The surface that the binder covered on its target, an archaeal DUF4352 domain-containing protein, was formed largely by loops, with a short helix and parts of several strands. It mixed aromatic side chains with acidic and small polar ones.

Target sequence: MKAYTPLVLILMMTACLSGCTGDPDFGANISVTGVVADSDADFCGDEDEGTHCDTLTVSIEVTGESDFSTNMFYWEAVADDGSITSAPWVNGPDACAAGFTCEVTLDFDVADGAQLVELRWNNIFDEVDCEISGVY

Starting binder, an 83-residue minibinder: SLLKRILNKFLEKLRRGRIVKKMKFKQGLISKKFFERIMKVIEEAIDVLENMDNYSDEEVLRKLKKLMRKFDKHALEEFRANQ

Predicted complex (target, then binder):
């Protein structure tokens, strides 16, 4: 067995990095903690259009002074073919107050054969942008 | 147009969201106060989108921005009330 394990563990840990920019009082640690490809979610897109559901589990630790919104309007995910999917179903709380940690699942409509590689939270109305990497 | 396709997907999600919120209210998972307030916001957003051809794209986005800020406010109030 080659000494492969320490490098793999480091790569796995770095794949869950997150960060927010914009509002100086805004702060959240956002990480994708689980991925179910081709999930059995009820409210994704239309299966007749060559798409399926992927479900992401997301942990949100709100460390700054500003509250975090989980509003479906603010979520985007990027697939490995370069396409962007938006407006996922959000399961769990619709908000997460400052000082709390919350968990949500996001059900994205993904083209058959594509794999999600990036999650974004982008509140374009308040000019806050969080890029979360390490998706599946 | 590309924007209209995106907004129609949002409309579909809002229509289904009415059903989900009604189910959560019947199951006791959300308060009556939150249910009534959030359903009003959802219905207003649906109305804007169903009639979006009567507005410029800029007016539609401005109306949706205000409604999503109301949505966020009500969601935060419900979260805090449940702590």
């Amino acid at each position: 067995m080659k000494a492969y394990t320490p490098l793999v563990l480091i790569l796995m840990m770095t794949a869950c990095l997150s960060g927010c920019t914009g509002d100086p009082d805004f702060g959240a640690n956002i990480s994708v903690t689980g991925v179910v490809a081709d999930s059995d979610a009820d409210f994704c897109g239309d299966e007749d259009e060559g798409t399926h559901c992927d479900t992401l589990t997301v942990s949100i630790e709100v460390t700054g002074e500003s509250d975090f919104s989980t509003n479906m309007f603010y979520w985007e995910a990027v697939a490995d073919d370069g396409s962007i999917t938006s407006a996922p179903w959000v399961n769990g709380p619709d908000a997460c107050a400052a000082g709390f940690t919350c968990e949500v699942t996001l059900d994205f409509d993904v083209a058959d054969g594509a794999q999600l590689v990036e999650l974004r939270w982008n509140n374009i109305f308040d000019e806050v942008d969080c890029e979360i990497s390490g998706v599946y | 147009s590309l924007l209209k396709r995106i907004l129609n997907k949002f409309l579909e999600k809002l229509r289904r969201g009415r059903i989900v919120k009604k189910m959560k209210f019947k199951q006791g998972l959300i308060s009556k106060k939150f249910f009534e307030r959030i359903m009003k916001v959802i219905e207003e957003a649906i109305d804007v989108l169903e009639n979006m051809d009567n507005y410029s794209d800029e007016e539609v986005l401005r109306k949706l921005k205000k409604l999503m800020r109301k949505f966020d406010k009500h969601a935060l109030e419900e979260f805090r009330a449940n702590q």

Binder helix 1 lay against target Phe43, Met72, Phe73 and Trp89, while helix 3 ran from target Phe125 past Asn71 and Asp94 to Phe100. All structures were models, and every statement about binding was a prediction drawn from them, not a measurement. Each trial made replacements in the parent, the best design so far, and was compared with it.

In trial 1, p.Arg16Trp + p.Asp72Gln was predicted to destabilize the complex severely. Binder Arg16 had rested on target Phe43 and Trp89, and binder Asp72 had hydrogen-bonded to target Ser69, Asn71 and Tyr74. No reliable binding mode emerged. Glutamine, longer and uncharged, may have fitted that polar cluster poorly, although the replacements were not separated.

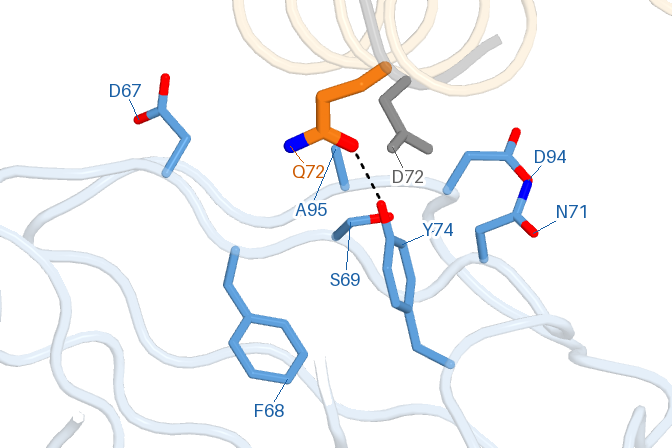
Close-up of p.Asp72Gln near target Ser69, Asn71 and Tyr74, with the old side chain gray, the new one orange and target residues blue. Here and below, any dashes link polar atoms that lie close in one sampled model; the discussion ignores those that don't recur across predictions.

Trial 2, p.Lys13Arg + p.Phe79Tyr, also brought a large predicted destabilization. In helix 1, Lys13 had touched target Met72 and Trp89 and hydrogen-bonded to the Ala87 backbone. Near the end of helix 3, Phe79 had sat against target Ala95, Cys96, Ala97, Phe100 and Cys102. The variant could not be placed with confidence, perhaps because that nonpolar patch did not accommodate a hydroxyl.

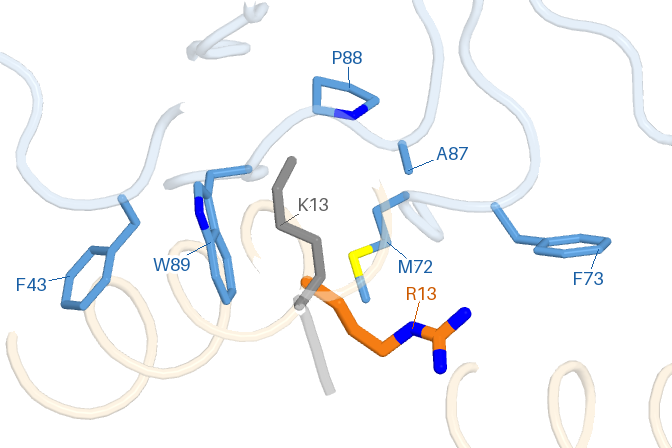
The p.Lys13Arg variant laid onto the parent's pose, near target Met72, Ala87 and Trp89.

The pair p.Asp72Thr + p.Phe79His, in trial 3, was predicted to destabilize the complex greatly. Threonine shortened the reach toward the target's polar cluster and removed the charge, while histidine offered the nonpolar patch a smaller, more polar ring. Either could explain the lack of a dependable pose.

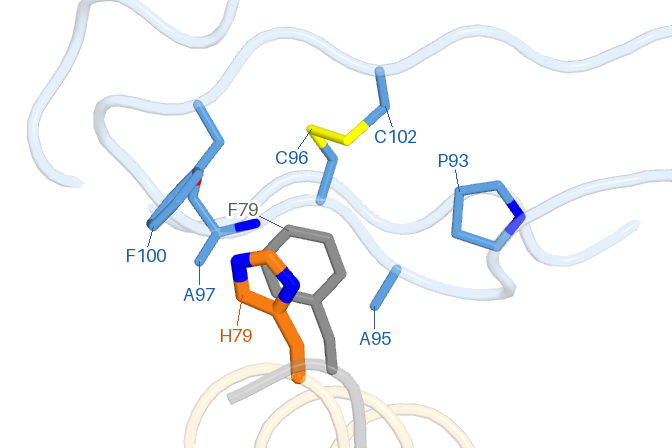
The p.Phe79His variant laid onto the parent's pose, beside target Ala95, Cys96, Phe100 and Cys102.

Trial 4 introduced p.Leu14Phe + p.Val20Gly and was predicted to be strongly destabilizing. In helix 1, Leu14 had only grazed target Met72, and Val20 had leaned on target Phe43. The modelled arrangement became uncertain. Glycine both removed a packing side chain and tends to loosen helices, and the added ring may have been awkward to fit.

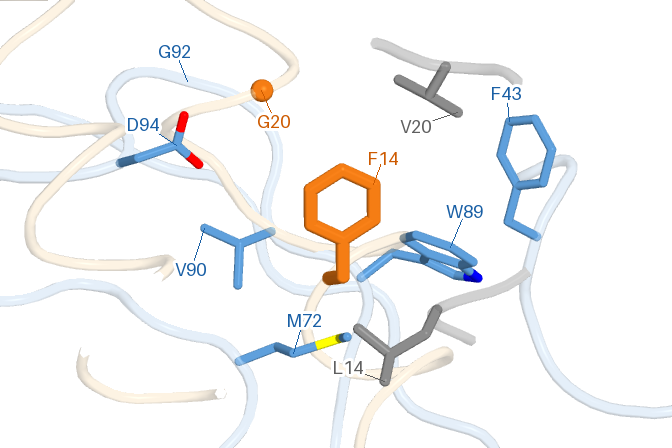
The p.Leu14Phe + p.Val20Gly variant laid onto the parent's pose, near target Phe43, Met72 and Trp89.

In trial 5, p.Met23Glu + p.Leu64Met was predicted to stabilize the complex. Neither original residue had made a lasting contact, and Glu23 in helix 1 made none either. Met64 in helix 3, however, reached target Phe73, although binder Val20 lost touch with target Phe43. A longer, flexible side chain meeting an aromatic ring was a plausible source of the gain. This variant became the parent.

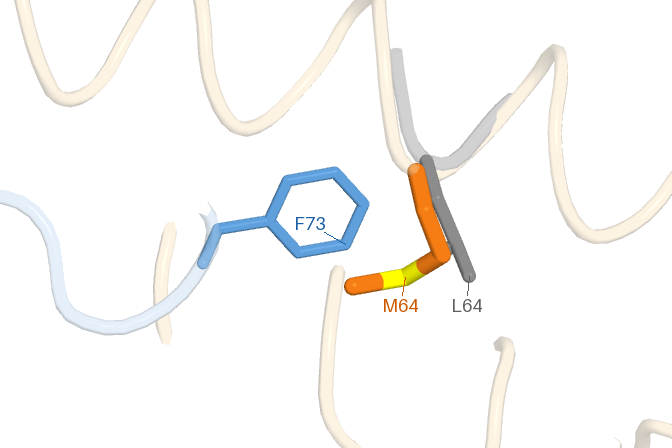
Close-up of p.Leu64Met beside target Phe73.

A large predicted destabilization followed p.Leu14Tyr + p.Phe79Asp in trial 6. Binder Leu14 now lay against target Met72, and Phe79 still occupied its patch; the variant had no convincing pose. Aspartate exchanged a broad hydrophobic ring for a small charged group, probably a poor partner for that surface, though the bulkier Tyr14 may have contributed.

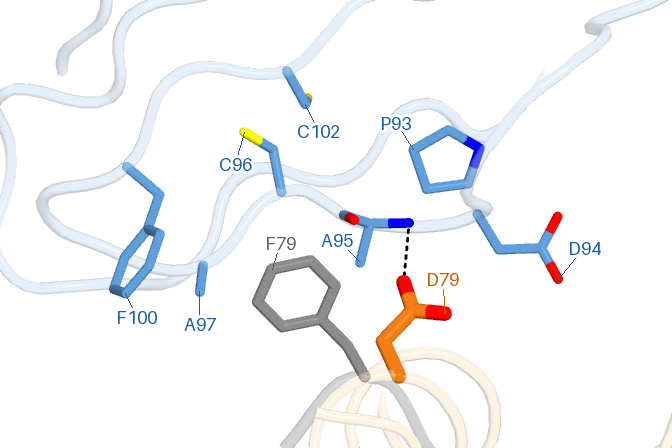
Close-up of p.Phe79Asp with target Ala95, Cys96, Ala97, Phe100 and Cys102.

Trial 7, p.Lys21Ile + p.Phe71Tyr, was predicted to stabilize the complex greatly. Ile21 in helix 1 gave up the lysine's salt bridge to target Asp94. In helix 3, where Phe71 had simply rested on Asp94, Tyr71 hydrogen-bonded to it and packed against target Asn71 and Phe73. Tyrosine thus appeared to serve both the acidic and the aromatic parts of the site.

The binder also shifted. Its Leu7 and Phe10 reached target Phe125, Phe10 and Lys13 left target Met72, and Lys13 traded its hydrogen bond to the Ala87 backbone for a salt bridge with target Glu76. The gain could not be assigned to either replacement alone. Both were carried into the new parent.

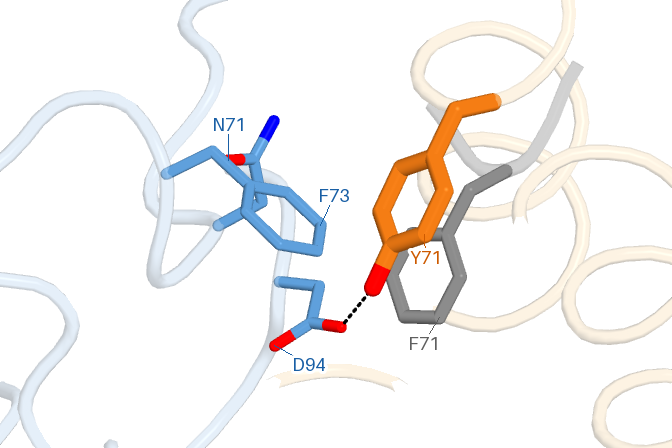
Close-up of p.Phe71Tyr with target Asn71, Phe73 and Asp94.

With p.Glu23Val + p.Phe79Leu, trial 8 was predicted to destabilize the complex markedly. In the shifted parent, binder Glu23 lay against target Phe43 and Trp89, contacts that the shorter valine failed to keep. Leu79 only brushed target Ala95, whereas phenylalanine had spanned the patch from Pro93 to Cys102. Hydrophobicity alone seemed insufficient without reach and shape.

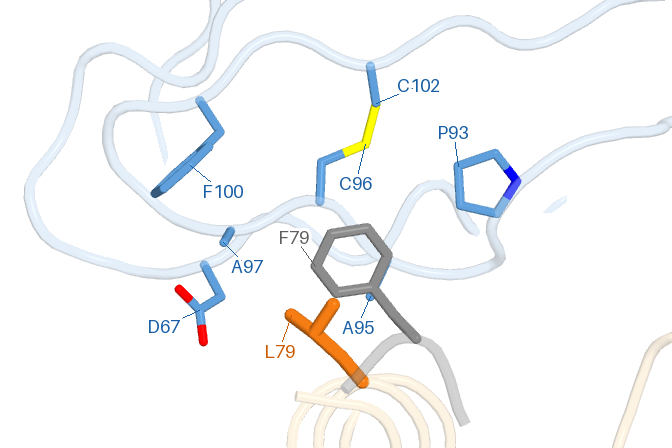
Close-up of p.Phe79Leu with target Pro93, Ala95, Phe100 and Cys102.

Trial 9, p.Phe10Tyr + p.Phe34Tyr, left predicted stability about the same. Tyr10 in helix 1 kept its packing on target Phe73 and Phe125, added Ile124, and hydrogen-bonded to the Phe73 backbone. Tyr34 in helix 2 turned a glancing contact with target Asp94 into a hydrogen bond. Such bonds may merely repay the cost of taking a hydroxyl out of water. The parent was retained.

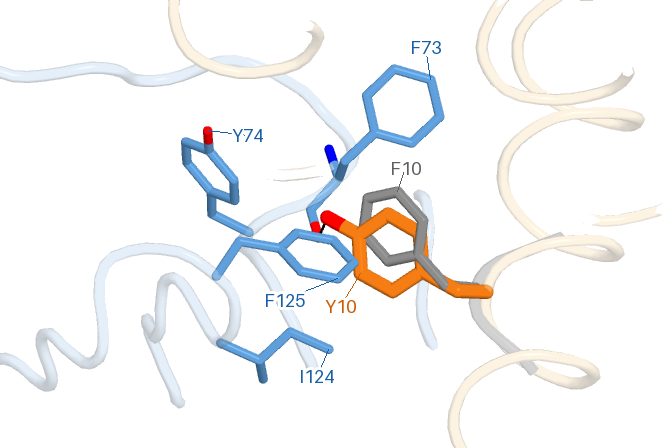
Close-up of p.Phe10Tyr with target Phe73, Ile124 and Phe125.

In trial 10, p.Glu23Asp + p.Gln83Ser was predicted to destabilize the complex substantially. Asp23 still met target Phe43 and Trp89, and Ser83, at the binder's C-terminus, lost only a marginal contact with target Phe100. These local changes explained little. Elsewhere, binder Arg16 lost hydrogen bonds to the backbone of target Phe43 and Cys44, despite gaining a salt bridge to Asp109, and binder Phe79 left target Cys96.

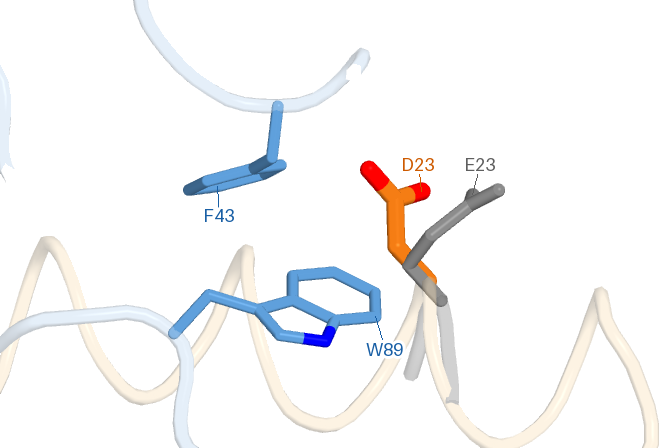
Close-up of p.Glu23Asp with target Phe43 and Trp89.

The replacements of trial 11, p.Arg69Ile + p.Leu76Met, were predicted to be heavily destabilizing. Both lay in helix 3. Ile69 abandoned the salt bridge to target Asp126, which binder Lys65 took over. Leu76 had fitted against target Asp67, Ala95 and Ala97, but methionine met Asp94 and Ala95 instead, suggesting that leucine's branched shape suited the site better. Binder Arg16 again lost its bonds to the backbone of target Phe43 and Cys44.

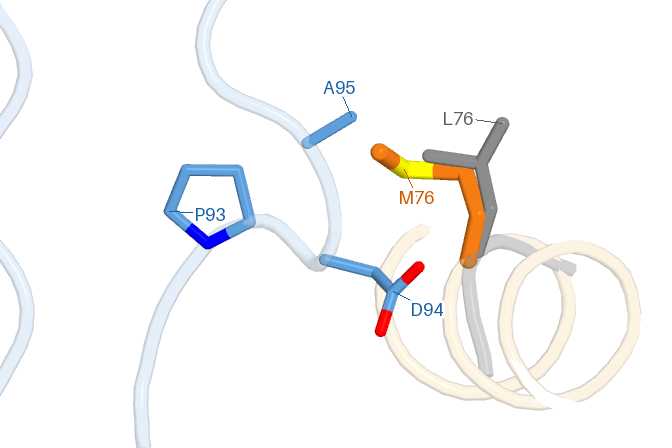
Close-up of p.Leu76Met near target Pro93, Asp94 and Ala95, with the parent laid onto the variant's pose.

For trial 12, p.Lys13Tyr + p.Leu29Phe, the prediction was a destabilized complex. Tyr13 reduced the salt bridge with target Glu76 to a neutral hydrogen bond and packed on Glu76 and Ser86. Phe29, in a binder loop, made fuller contact with target Trp89. That added packing apparently failed to offset other changes, including the loss of binder Arg16's hydrogen bonds to the backbone of target Phe43, Cys44 and Ala87.

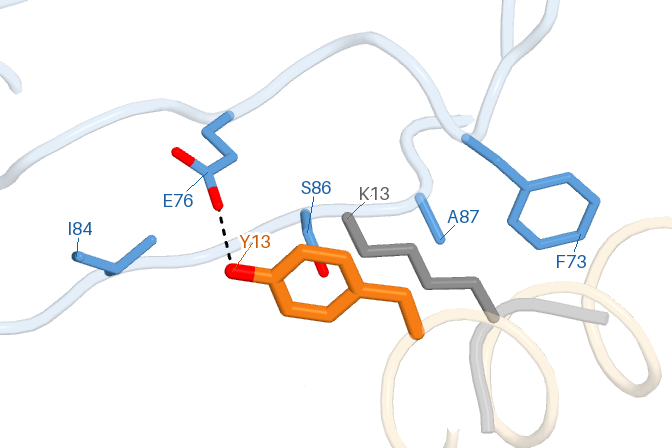
Close-up of p.Lys13Tyr with target Glu76, Ser86 and Ala87.

Trial 13 combined p.Lys65Trp + p.Asp72Tyr, which was predicted to destabilize the complex severely. Binder Lys65 had lain along target Phe125, and Asp72 had bonded to target Ser69, Asn71 and Tyr74. With large rings at both helix 3 positions, no credible pose remained. Like glutamine and threonine before it, tyrosine probably could not reproduce the geometry of a compact carboxylate.

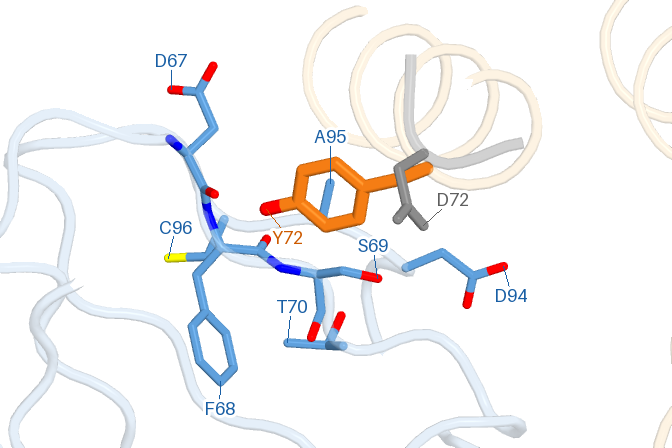
The p.Asp72Tyr variant laid onto the parent's pose, near target Asp67, Ser69 and Asp94.

In trial 14, p.Met68Leu + p.Phe79Met gave a pronounced predicted destabilization. Leu68 in helix 3 preserved methionine's contacts with target Phe73, Tyr74 and Phe125. Met79 kept only target Pro93 from the broad phenylalanine footprint, making it the likelier cause, and some of binder Arg16's bonds to the target backbone also disappeared.

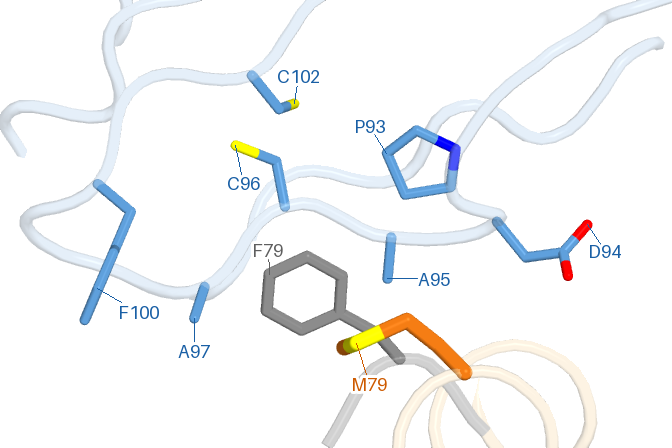
Close-up of p.Phe79Met with target Pro93, Ala95, Phe100 and Cys102.

Trial 15, p.Lys13His + p.Met68Leu, was predicted to leave stability essentially unchanged. His13 gave up the salt bridge to target Glu76 but packed against Phe73, Ser86 and Ala87, while Leu68 held target Tyr74 and Phe125. The salt bridge therefore seemed dispensable, and the tolerance of leucine pointed further toward p.Phe79Met as the problem in trial 14. The parent stayed in place.

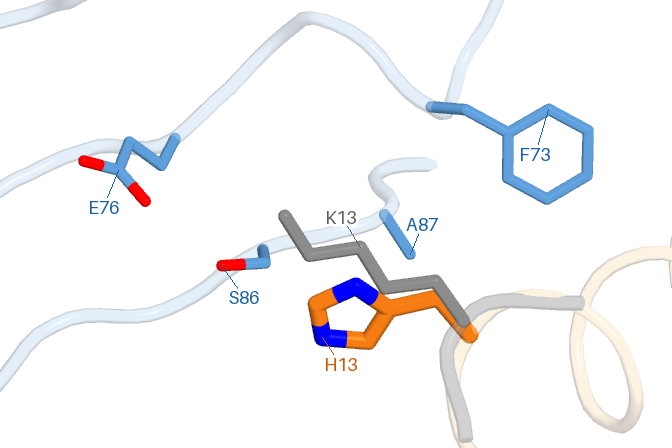
Close-up of p.Lys13His with target Phe73, Glu76, Ser86 and Ala87.

The pair in trial 16, p.Arg16Trp + p.Glu43Asp, was predicted neither to stabilize nor to destabilize the complex appreciably. Binder position 43, in helix 2, had no steady contact before or after. Trp16 kept a hydrogen bond to the backbone of target Ala87 and spread over Phe43, Cys44 and Gly45, apparently substituting packing for arginine's other bonds. This cast suspicion on p.Asp72Gln in trial 1, although the pose had since changed. Neither replacement was kept.

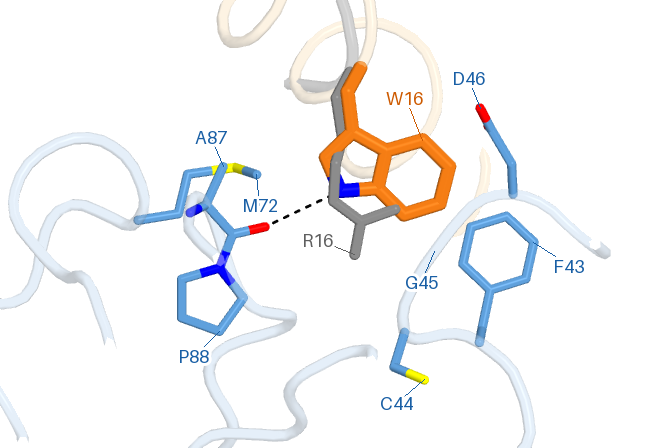
Close-up of p.Arg16Trp with target Phe43, Cys44, Gly45 and Ala87.

Predicted stability barely moved with p.Arg69Tyr + p.Arg80Leu in trial 17. These helix 3 replacements removed salt bridges to target Asp126 and Asp67, respectively, and Leu80 only skimmed target Ala97. Binder Lys65 again paired with Asp126, perhaps compensating. The loss of the Arg69 bridge alone was thus unlikely to explain trial 11. The parent was unchanged.

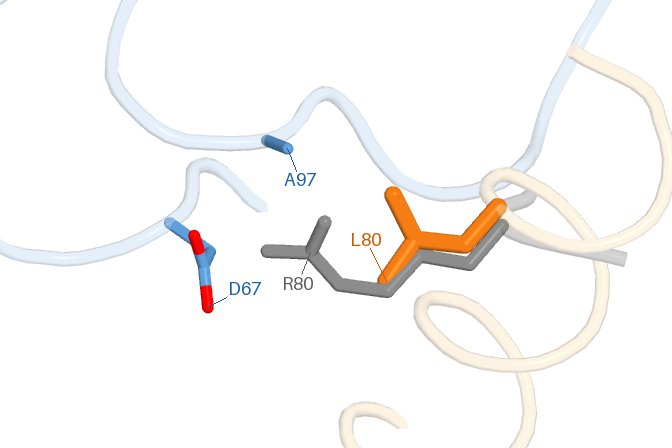
Close-up of p.Arg80Leu with target Asp67 and Ala97.

In trial 18, p.Arg16Val + p.Met64Gln was predicted to destabilize the complex sharply. Val16 touched only target Ala87, offering neither arginine's hydrogen bonds nor tryptophan's broad face. Gln64 still met target Phe125, as methionine did in this parent, but placed a polar amide against the ring, and binder Leu7 lost contact there. Either replacement could have contributed.

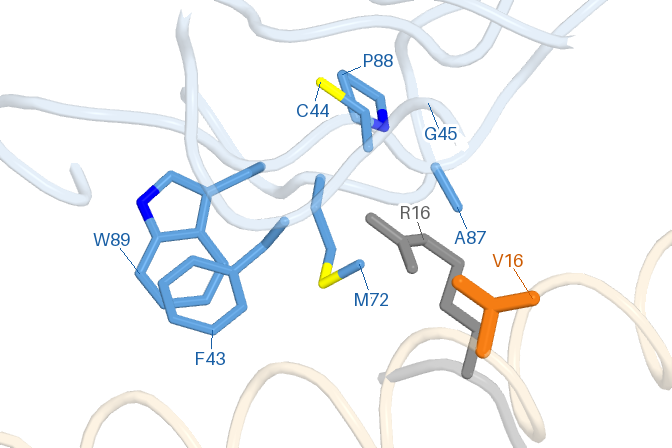
Close-up of p.Arg16Val with target Phe43, Cys44, Met72 and Ala87.

The best design overall came from trial 7 and carried p.Lys21Ile + p.Met23Glu + p.Leu64Met + p.Phe71Tyr. It was predicted to form a much more stable complex than the starting binder, with a confidently modelled interface.

Final binder: SLLKRILNKFLEKLRRGRIVIKEKFKQGLISKKFFERIMKVIEEAIDVLENMDNYSDEEVLRKMKKLMRKYDKHALEEFRANQ

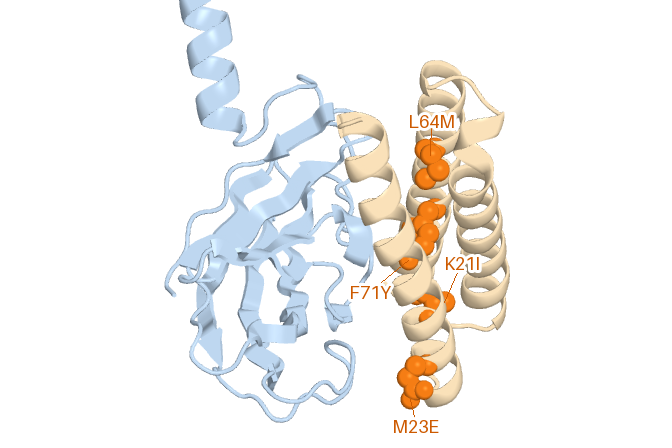
The whole final complex, with the target pale blue, the binder pale orange and side chains that differ from the start shown as orange spheres.

The predictions favored a binder whose helix 3 presented phenylalanine at position 79 to the nonpolar patch from target Pro93 to Cys102, leucine at 76 beside it, and aspartate at 72 to target Ser69, Asn71 and Tyr74. Every variant altered at 72 or 79 fared much worse, though always with a second replacement present. Tyrosine at 71 linked target Phe73 and Asp94, while methionine at 64 and methionine or leucine at 68 covered target Phe125.

In helix 1, the models favored an aromatic ring at position 10 against target Phe73 and Phe125, a large side chain at 16, either arginine or tryptophan, to reach the target's Phe43 loop and Ala87, and glutamate at 23 along target Phe43 and Trp89. The salt bridges from binder positions 13, 69 and 80 appeared replaceable, and extra hydroxyls at 10 and 34 brought no clear predicted gain. The changes to avoid, on this paired evidence, were any departure from Asp72 or Phe79, shorter side chains at 16 and 23, and probably glycine at 20 or a bulky ring at 14.